Minibinder variants against a Lawsonella thioesterase

Target, a thioesterase from Lawsonella (possibly a single domain): MSPRAGNYSCELEIRWSDFDQLGEVTDTTYVELAREARLRFVKDTWIRRGFTAPPMVVRHLEVDYLKPLLFGMEKVKVELTVQAVTASSYTLRHELRDERGDVVAVVDSVLVAFDVDSRRQVELEPALQLMLTEYQAAADGEQ

Starting binder: DNAYYSERELLELIAAVIDELRAKGLEVLEDVFERKFPTATVKVVFDKKTGILTVTVDVRPKPN

Predicted complex (target, then binder):
């Protein structure tokens, strides 16, 4: 029985250099971890299915910092959910969880396909748009 | 002349804004703190009730 929506997740290691002198992961490191998880998502989904990964630019970024990642924590689990897909863009939510399963940060990014030569947004392949919907969260009232 | 910031450049903008706010003290923030850069706006909100810090970056392409 196939699920109607799916999530992608991966585990990333927290490096010793990611902690500040107070023993907390720096604010920008959360966004860097989210980006790393997104790159793995692209590799494991787009590339493995034979799509070309077009250049993407970030149009919008939102970060909620909920809990610190503290020294002694070695891994973060990142759960990725596609929030929206348009002809030229998608919105990706990254939920970062510590080893106890608590959400420590949420990063939302709007990514726009971009052609470097014309410097304009371009459309995503229709099949890629459809593939991205496989990773959308289940909608309220799904029947 | 780049119409969009790279993701690394966006992280540097976020770091600069957060560093400024830490110097001032987060607990004095009760409204949106905002900094505008050439093609991006960084906004920061600190919710004292929940302790959640929210950073928003809105990037605009330059008009052609």
């Amino acid at each position: 029985m196939s699920p109607r929506a799916g999530n992608y997740s991966c585990e990333l290691e927290i490096r010793w250099s990611d902690f500040d002198q107070l023993g907390e992961v720096t604010d920008t490191t959360y966004v860097e971890l989210a980006r790393e998880a997104r790159l793995r998502f692209v590799k494991d989904t787009w590339i493995r299915r034979g799509f070309t990964a077009p250049p993407m630019v970030v149009r919008h970024l939102e970060v909620d910092y909920l809990k610190p990642l503290l020294f002694g924590m070695e891994k973060v689990k990142v759960e990725l959910t596609v929030q929206a897909v348009t002809a030229s863009s998608y919105t990706l939510r990254h939920e970062l969880r510590d080893e106890r399963g608590d959400v420590v940060a949420v990063v939302d990014s709007v990514l726009v396909a971009f052609d470097v030569d014309s410097r304009r947004q371009v459309e995503l392949e229709p099949a890629l748009q459809l593939m991205l919907t496989e990773y959308q969260a289940a909608a309220d009232g799904e029947q | 002349d780049n119409a969009y910031y790279s993701e690394r450049e966006l992280l540097e903008l976020i770091a600069a804004v957060i560093d400024e706010l830490r110097a001032k003290g987060l607990e004095v923030l009760e409204d949106v703190f905002e900094r505008k850069f050439p093609t991006a706006t960084v906004k920061v909100v600190f919710d004292k009730k929940t302790g959640i810090l929210t950073v928003t970056v809105d990037v605009r392409p330059k008009p052609n």

All structures and binding outcomes described here were computed, not measured.

Variant 1. The binder was mutated from L to H at position 10 and V to A at position 55. L10, in its first helix, had packed against target V58; V55, in its third strand, had made a backbone hydrogen bond with target V63 and packed on target Y65. The variant was inferior by the score to the starting design, which remained the baseline. H10 only grazed V58, and A55 kept the backbone bond but lost Y65. Weaker hydrophobic packing at either site could have been responsible.

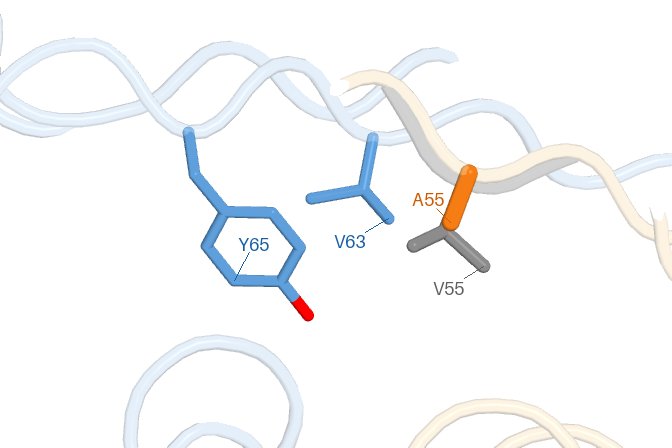
V to A at binder position 55 near target V63 and Y65, with the old side chain in gray, the new one in orange and target residues in blue. The close-ups each come from a single predicted structure, whose polar contacts are dashed; the text goes by what most predictions agree on, which may be fewer bonds.

Variant 2. The mutations were L to A at position 53 and T to N at position 56, both in the third strand. L53 had met target Y65 through backbone hydrogen bonding and side-chain packing, while T56 had brushed target H60, L61 and E62. Predicted binding was much weaker. A53 retained only the backbone bond, and N56 packed on E62. Lost cover for the Y65 ring, or asparagine's low preference for strands, may explain the drop.

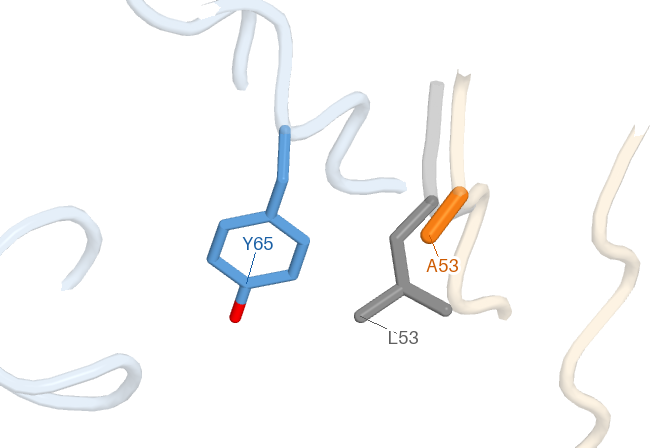
L to A at binder position 53, beside target Y65.

Variant 3. Two binder loop residues without steady target contacts were changed, T to E at position 39 and R to K at position 60. This variant scored as inferior to the baseline. Neither new residue engaged the target. Elsewhere, binder I14 gained packing on target L61, while binder V55 and V57 lost theirs on target Y65 and L61, respectively. Any effect was presumably indirect.

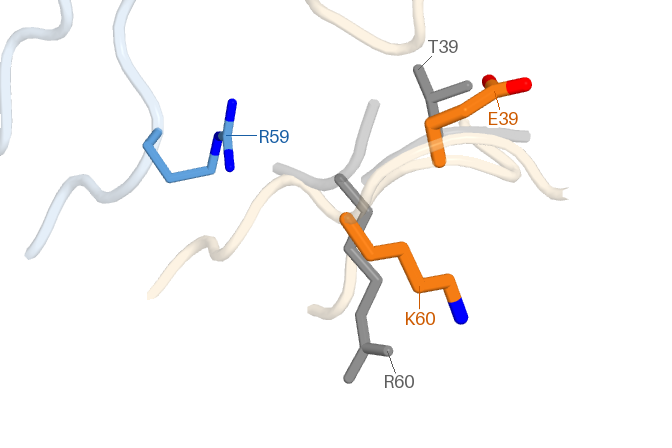
R to K at binder position 60 and T to E at position 39, with target R59.

Variant 4. The first helix received L to N at position 10 and R to N at position 22. L10 had rested on target V58, and R22 had formed a salt bridge with target D27. The result was far inferior by the score, and no reliable binding mode emerged. Removing a hydrophobic contact and a charge pair together probably left the helix poorly anchored.

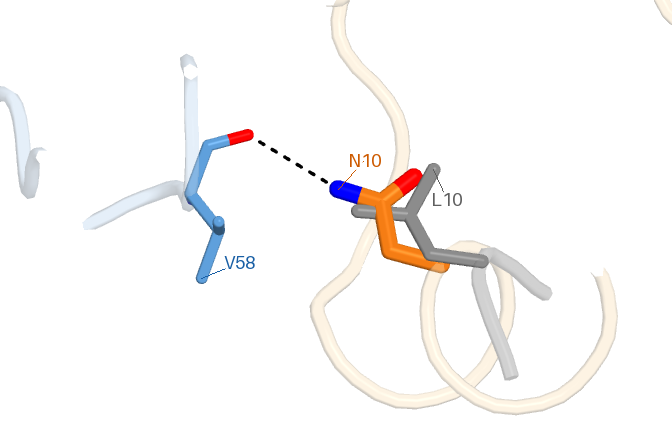
L to N at binder position 10, near target V58.

Variant 5. This variant carried L to V at position 11 and N to K at position 64. Helical L11 had packed on target V31 and E32; the terminal N64 had no steady partner. Predicted binding was essentially unchanged, and the baseline was kept. V11 packed on target T28 and V31, and K64 just reached target R119. The smaller hydrophobic residue apparently traded one contact for a comparable one.

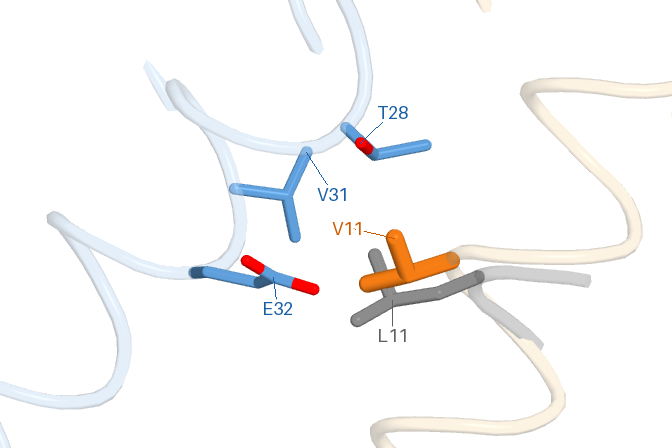
L to V at binder position 11, with target T28, V31 and E32.

Variant 6. The mutations were L to I at position 10, which had packed on target V58, and L to M at position 13, a helix site with no steady target contact. The variant was predicted to bind more tightly and became the baseline, carrying both mutations forward. I10 still packed on V58, M13 stayed clear of the target, and binder D58 gained a hydrogen bond to target H60. Isoleucine may have fitted V58 better, although the two mutations were not separated. The new bond had also appeared in variants 1 and 5, so it was an insufficient explanation.

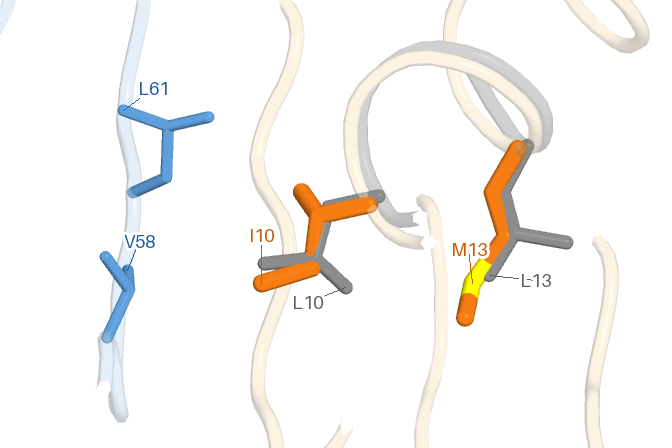
L to I at binder position 10 and L to M at position 13, with target V58 and L61.

Variant 7. The third strand was mutated from I to T at position 52 and T to I at position 56. I52 had packed on target L66, and T56 had lightly touched target H60, L61 and E62. The score was about level, leaving the baseline in place. T52 only skimmed target Y65 and L66, whereas I56 packed on E62. A loss and a gain may have cancelled, or both swaps were mild because they preserved the beta-branching that suits strands.

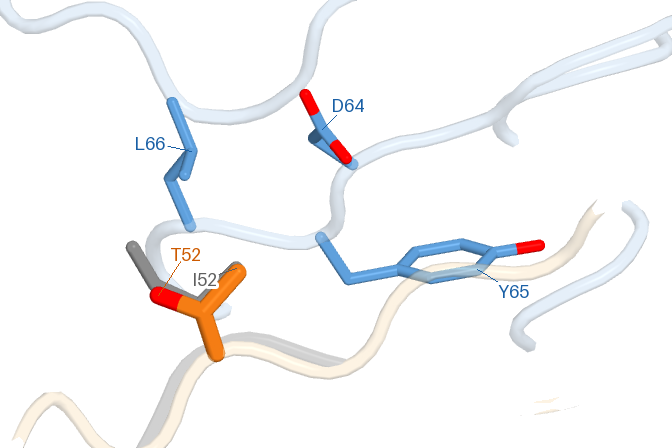
I to T at binder position 52, near target D64, Y65 and L66.

Variant 8. The changes were L to M at position 53 and V to A at position 55. Both original residues had packed on target Y65 and paired with the target backbone. Binding was predicted to weaken. M53 preserved the contacts of leucine, but A55 again lost Y65 while keeping its backbone bond to target V63. Together with variant 1, this suggested that alanine was too short at position 55, though it was never tested alone.

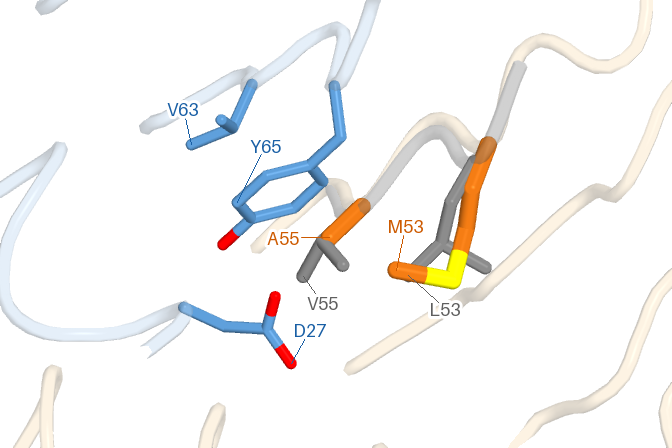
L to M at binder position 53 and V to A at position 55, with target D27, V63 and Y65.

Variant 9. The strand received L to F at position 53 and D to S at position 58. L53 had packed and backbone-paired with target Y65, and D58 had hydrogen-bonded to target H60. By the score, the variant was markedly inferior. F53 and S58 kept those interactions, and the binder helix even added packing on target T28 and L61, so the contacts did not explain the result.

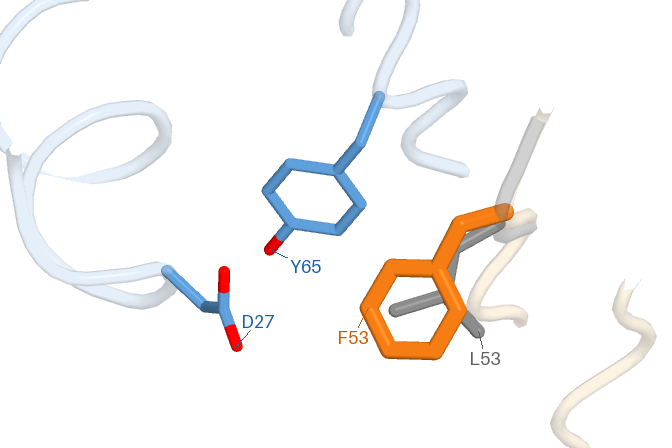
L to F at binder position 53, with target D27 and Y65.

Variant 10. In the first helix, the mutations were I to A at position 10 and A to L at position 15. I10 had packed on target V58, and A15 had only grazed target T28. The design was predicted to bind much more weakly. A10 made slight contact with target V58 and L61, L15 packed on T28, and binder Y5 gained a backbone bond with V58. Shrinking one side chain while enlarging the other may have disturbed the seating of the helix.

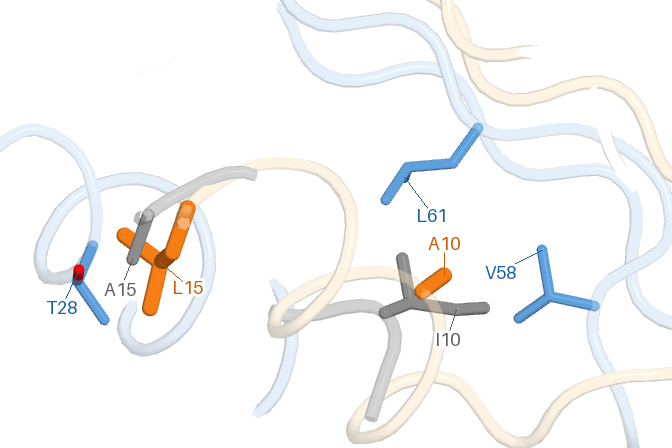
I to A at binder position 10 and A to L at position 15, with target T28, V58 and L61.

Variant 11. The helix was mutated from E to Q at position 7 and I to E at position 10. E7 had formed salt bridges with target R35 and R38 and packed on target R35 and V58; I10 had also packed on V58. The variant proved far inferior by the score and could not be placed confidently on the target. The likely cost was removing a negative charge from beside two arginines while adding one against a hydrophobic surface.

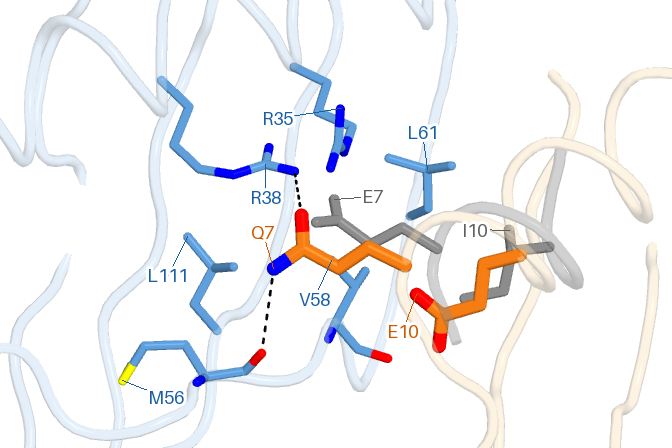
E to Q at binder position 7 and I to E at position 10, with target residues including R35, R38, V58 and L61.

Variant 12. This variant combined A to L at position 15, previously just touching target T28, with T to H at position 56, previously brushing target H60, L61 and E62. Predicted binding fell sharply. L15 packed on T28 and H56 on E62, so closer contact was not enough. Leucine may have crowded the helix against the target, as it might have in variant 10, or histidine may have supported the strand less well than threonine.

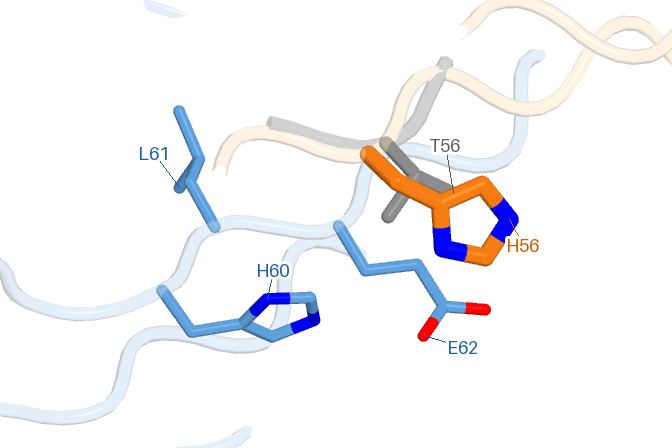
T to H at binder position 56, with target H60, L61 and E62.

Variant 13. The mutations were A to P at position 3 and V to I at position 59. A3, in the N-terminal loop, had grazed target R119; V59, in the third strand, had packed and backbone-paired with target R59. The variant was superior by the score, and both mutations entered the baseline. P3 packed on target F114 and R119, and I59 added packing on target V58. Proline may have stiffened the loop while supplying a nonpolar surface, though either mutation could have contributed.

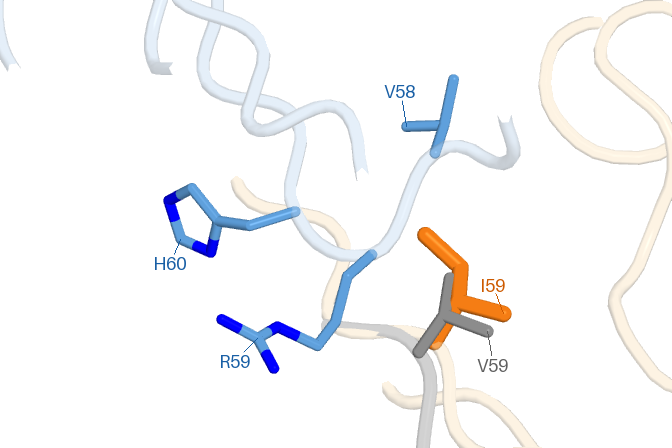
V to I at binder position 59, with target V58, R59 and H60.

Variant 14. The strand received T to I at position 56 and I to V at position 59. T56 had lightly contacted target H60, L61 and E62, and I59 had packed on target V58 and R59. Predicted binding stayed about the same, and neither mutation was retained. I56 packed on E62; V59 lost V58 but kept its R59 contacts. Both sites appeared to tolerate an exchange between beta-branched residues.

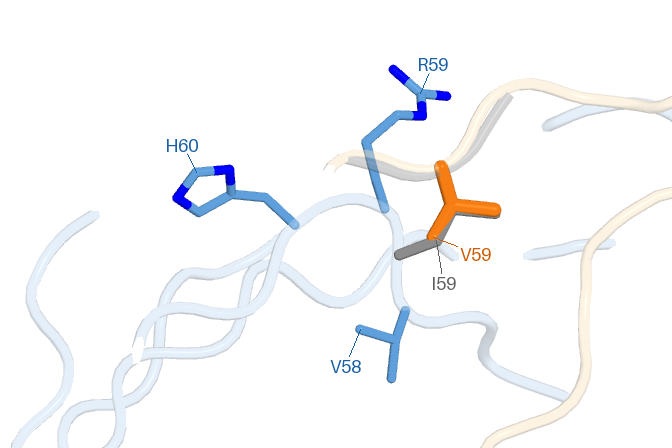
I to V at binder position 59, near target V58, R59 and H60.

Variant 15. Here A to K at position 23, a helix site without steady target contact, accompanied I to V at position 59, which had packed on target V58 and R59. The variant was comparable by the score, so the baseline stood. K23 found no partner, and V59 again lost only V58. Two neutral results with valine suggested that the gain in variant 13 owed more to P3 than to I59.

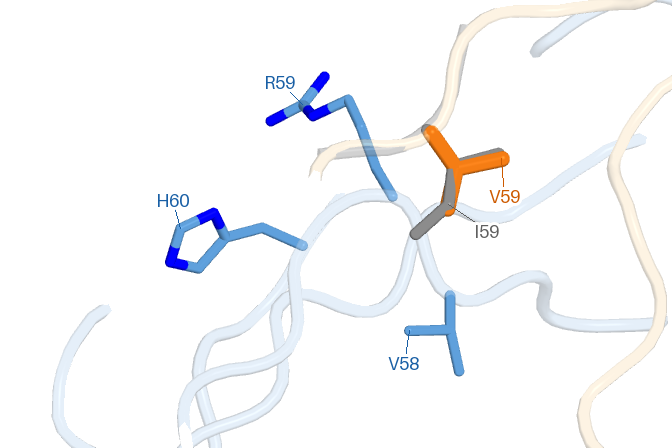
I to V at binder position 59, with target V58, R59 and H60.

Variant 16. The binder was mutated from E to Y at position 7 and I to Y at position 59. E7 had paired with target R35 and R38, and both residues had packed on target V58. Much weaker binding was predicted. Y7 packed on target V31 and R35 without salt bridges, while Y59 kept the contacts of isoleucine. Binder D1 also lost its salt bridge to target R119, and binder D58 its bond to target H60. Aromatic packing probably could not replace the charge pairs.

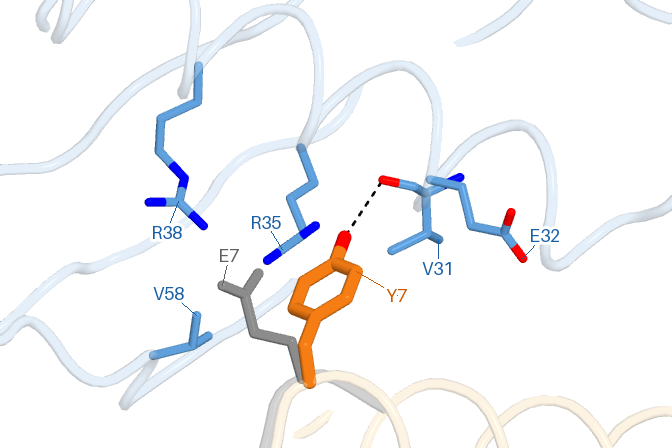
E to Y at binder position 7, with target V31, E32, R35, R38 and V58.

Variant 17. The helix received R to A at position 8, which had no steady target contact, and I to L at position 10, which had packed on target V58. The score placed this variant below the baseline. A8 did not engage the target, and L10 still packed on V58. The contacts revealed no cause, but the result agreed with variant 6 in suggesting a preference for isoleucine; an effect of losing R8 could not be excluded.

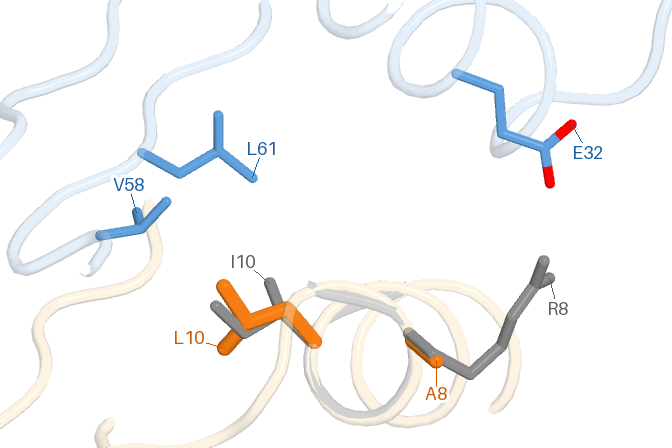
I to L at binder position 10 and R to A at position 8, with target E32, V58 and L61.

Variant 18. The mutations were I to G at position 14 and T to N at position 56. Helical I14 had lightly touched target L61 and Y65, and T56 had grazed target H60, L61 and E62. The design was far inferior by the score, with no dependable bound arrangement. Glycine may have destabilized the helix and left a cavity, while asparagine may have weakened the strand, as suspected in variant 2.

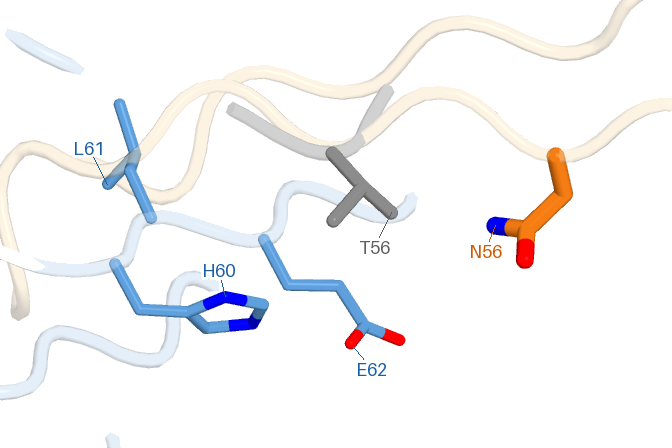
T to N at binder position 56, laid onto the baseline's pose, with target H60, L61 and E62.

The best design was variant 13, which had a confidently modelled interface and was predicted to bind far more tightly than the starting binder. It carried A to P at position 3, L to I at position 10, L to M at position 13 and V to I at position 59.

Final binder: DNPYYSEREILEMIAAVIDELRAKGLEVLEDVFERKFPTATVKVVFDKKTGILTVTVDIRPKPN

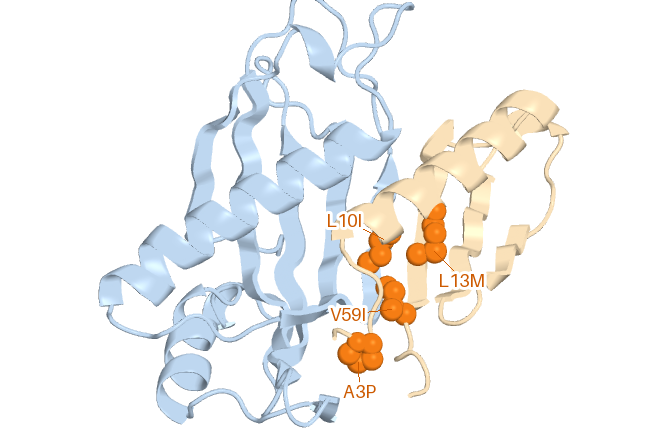
The final complex, with the target in pale blue, the binder in pale orange and side chains that differ from the start as orange spheres.

Overall, the predictions favored a binder strand whose positions 53, 55, 57 and 59 paired with the backbone of target Y65, V63, L61 and R59. Medium-sized aliphatic residues at 53 and 55 covered target Y65, valine or isoleucine served at 59, and beta-branched threonine or isoleucine suited 56. In the binder helix, they favored glutamate at 7 for target R35 and R38, isoleucine at 10 for target V58, leucine or valine at 11 for target V31, and retaining arginine at 22 for target D27. At the N-terminus, binder P3 and Y4 covered target F114, while binder D1 paired with target R119.

Because mutations were tested in pairs, the warnings are inferences. The predictions disfavored variants with small or polar residues at 10, loss of the charge at 7, glycine at 14, leucine at 15, alanine or phenylalanine at 53, alanine at 55, and asparagine or histidine at 56.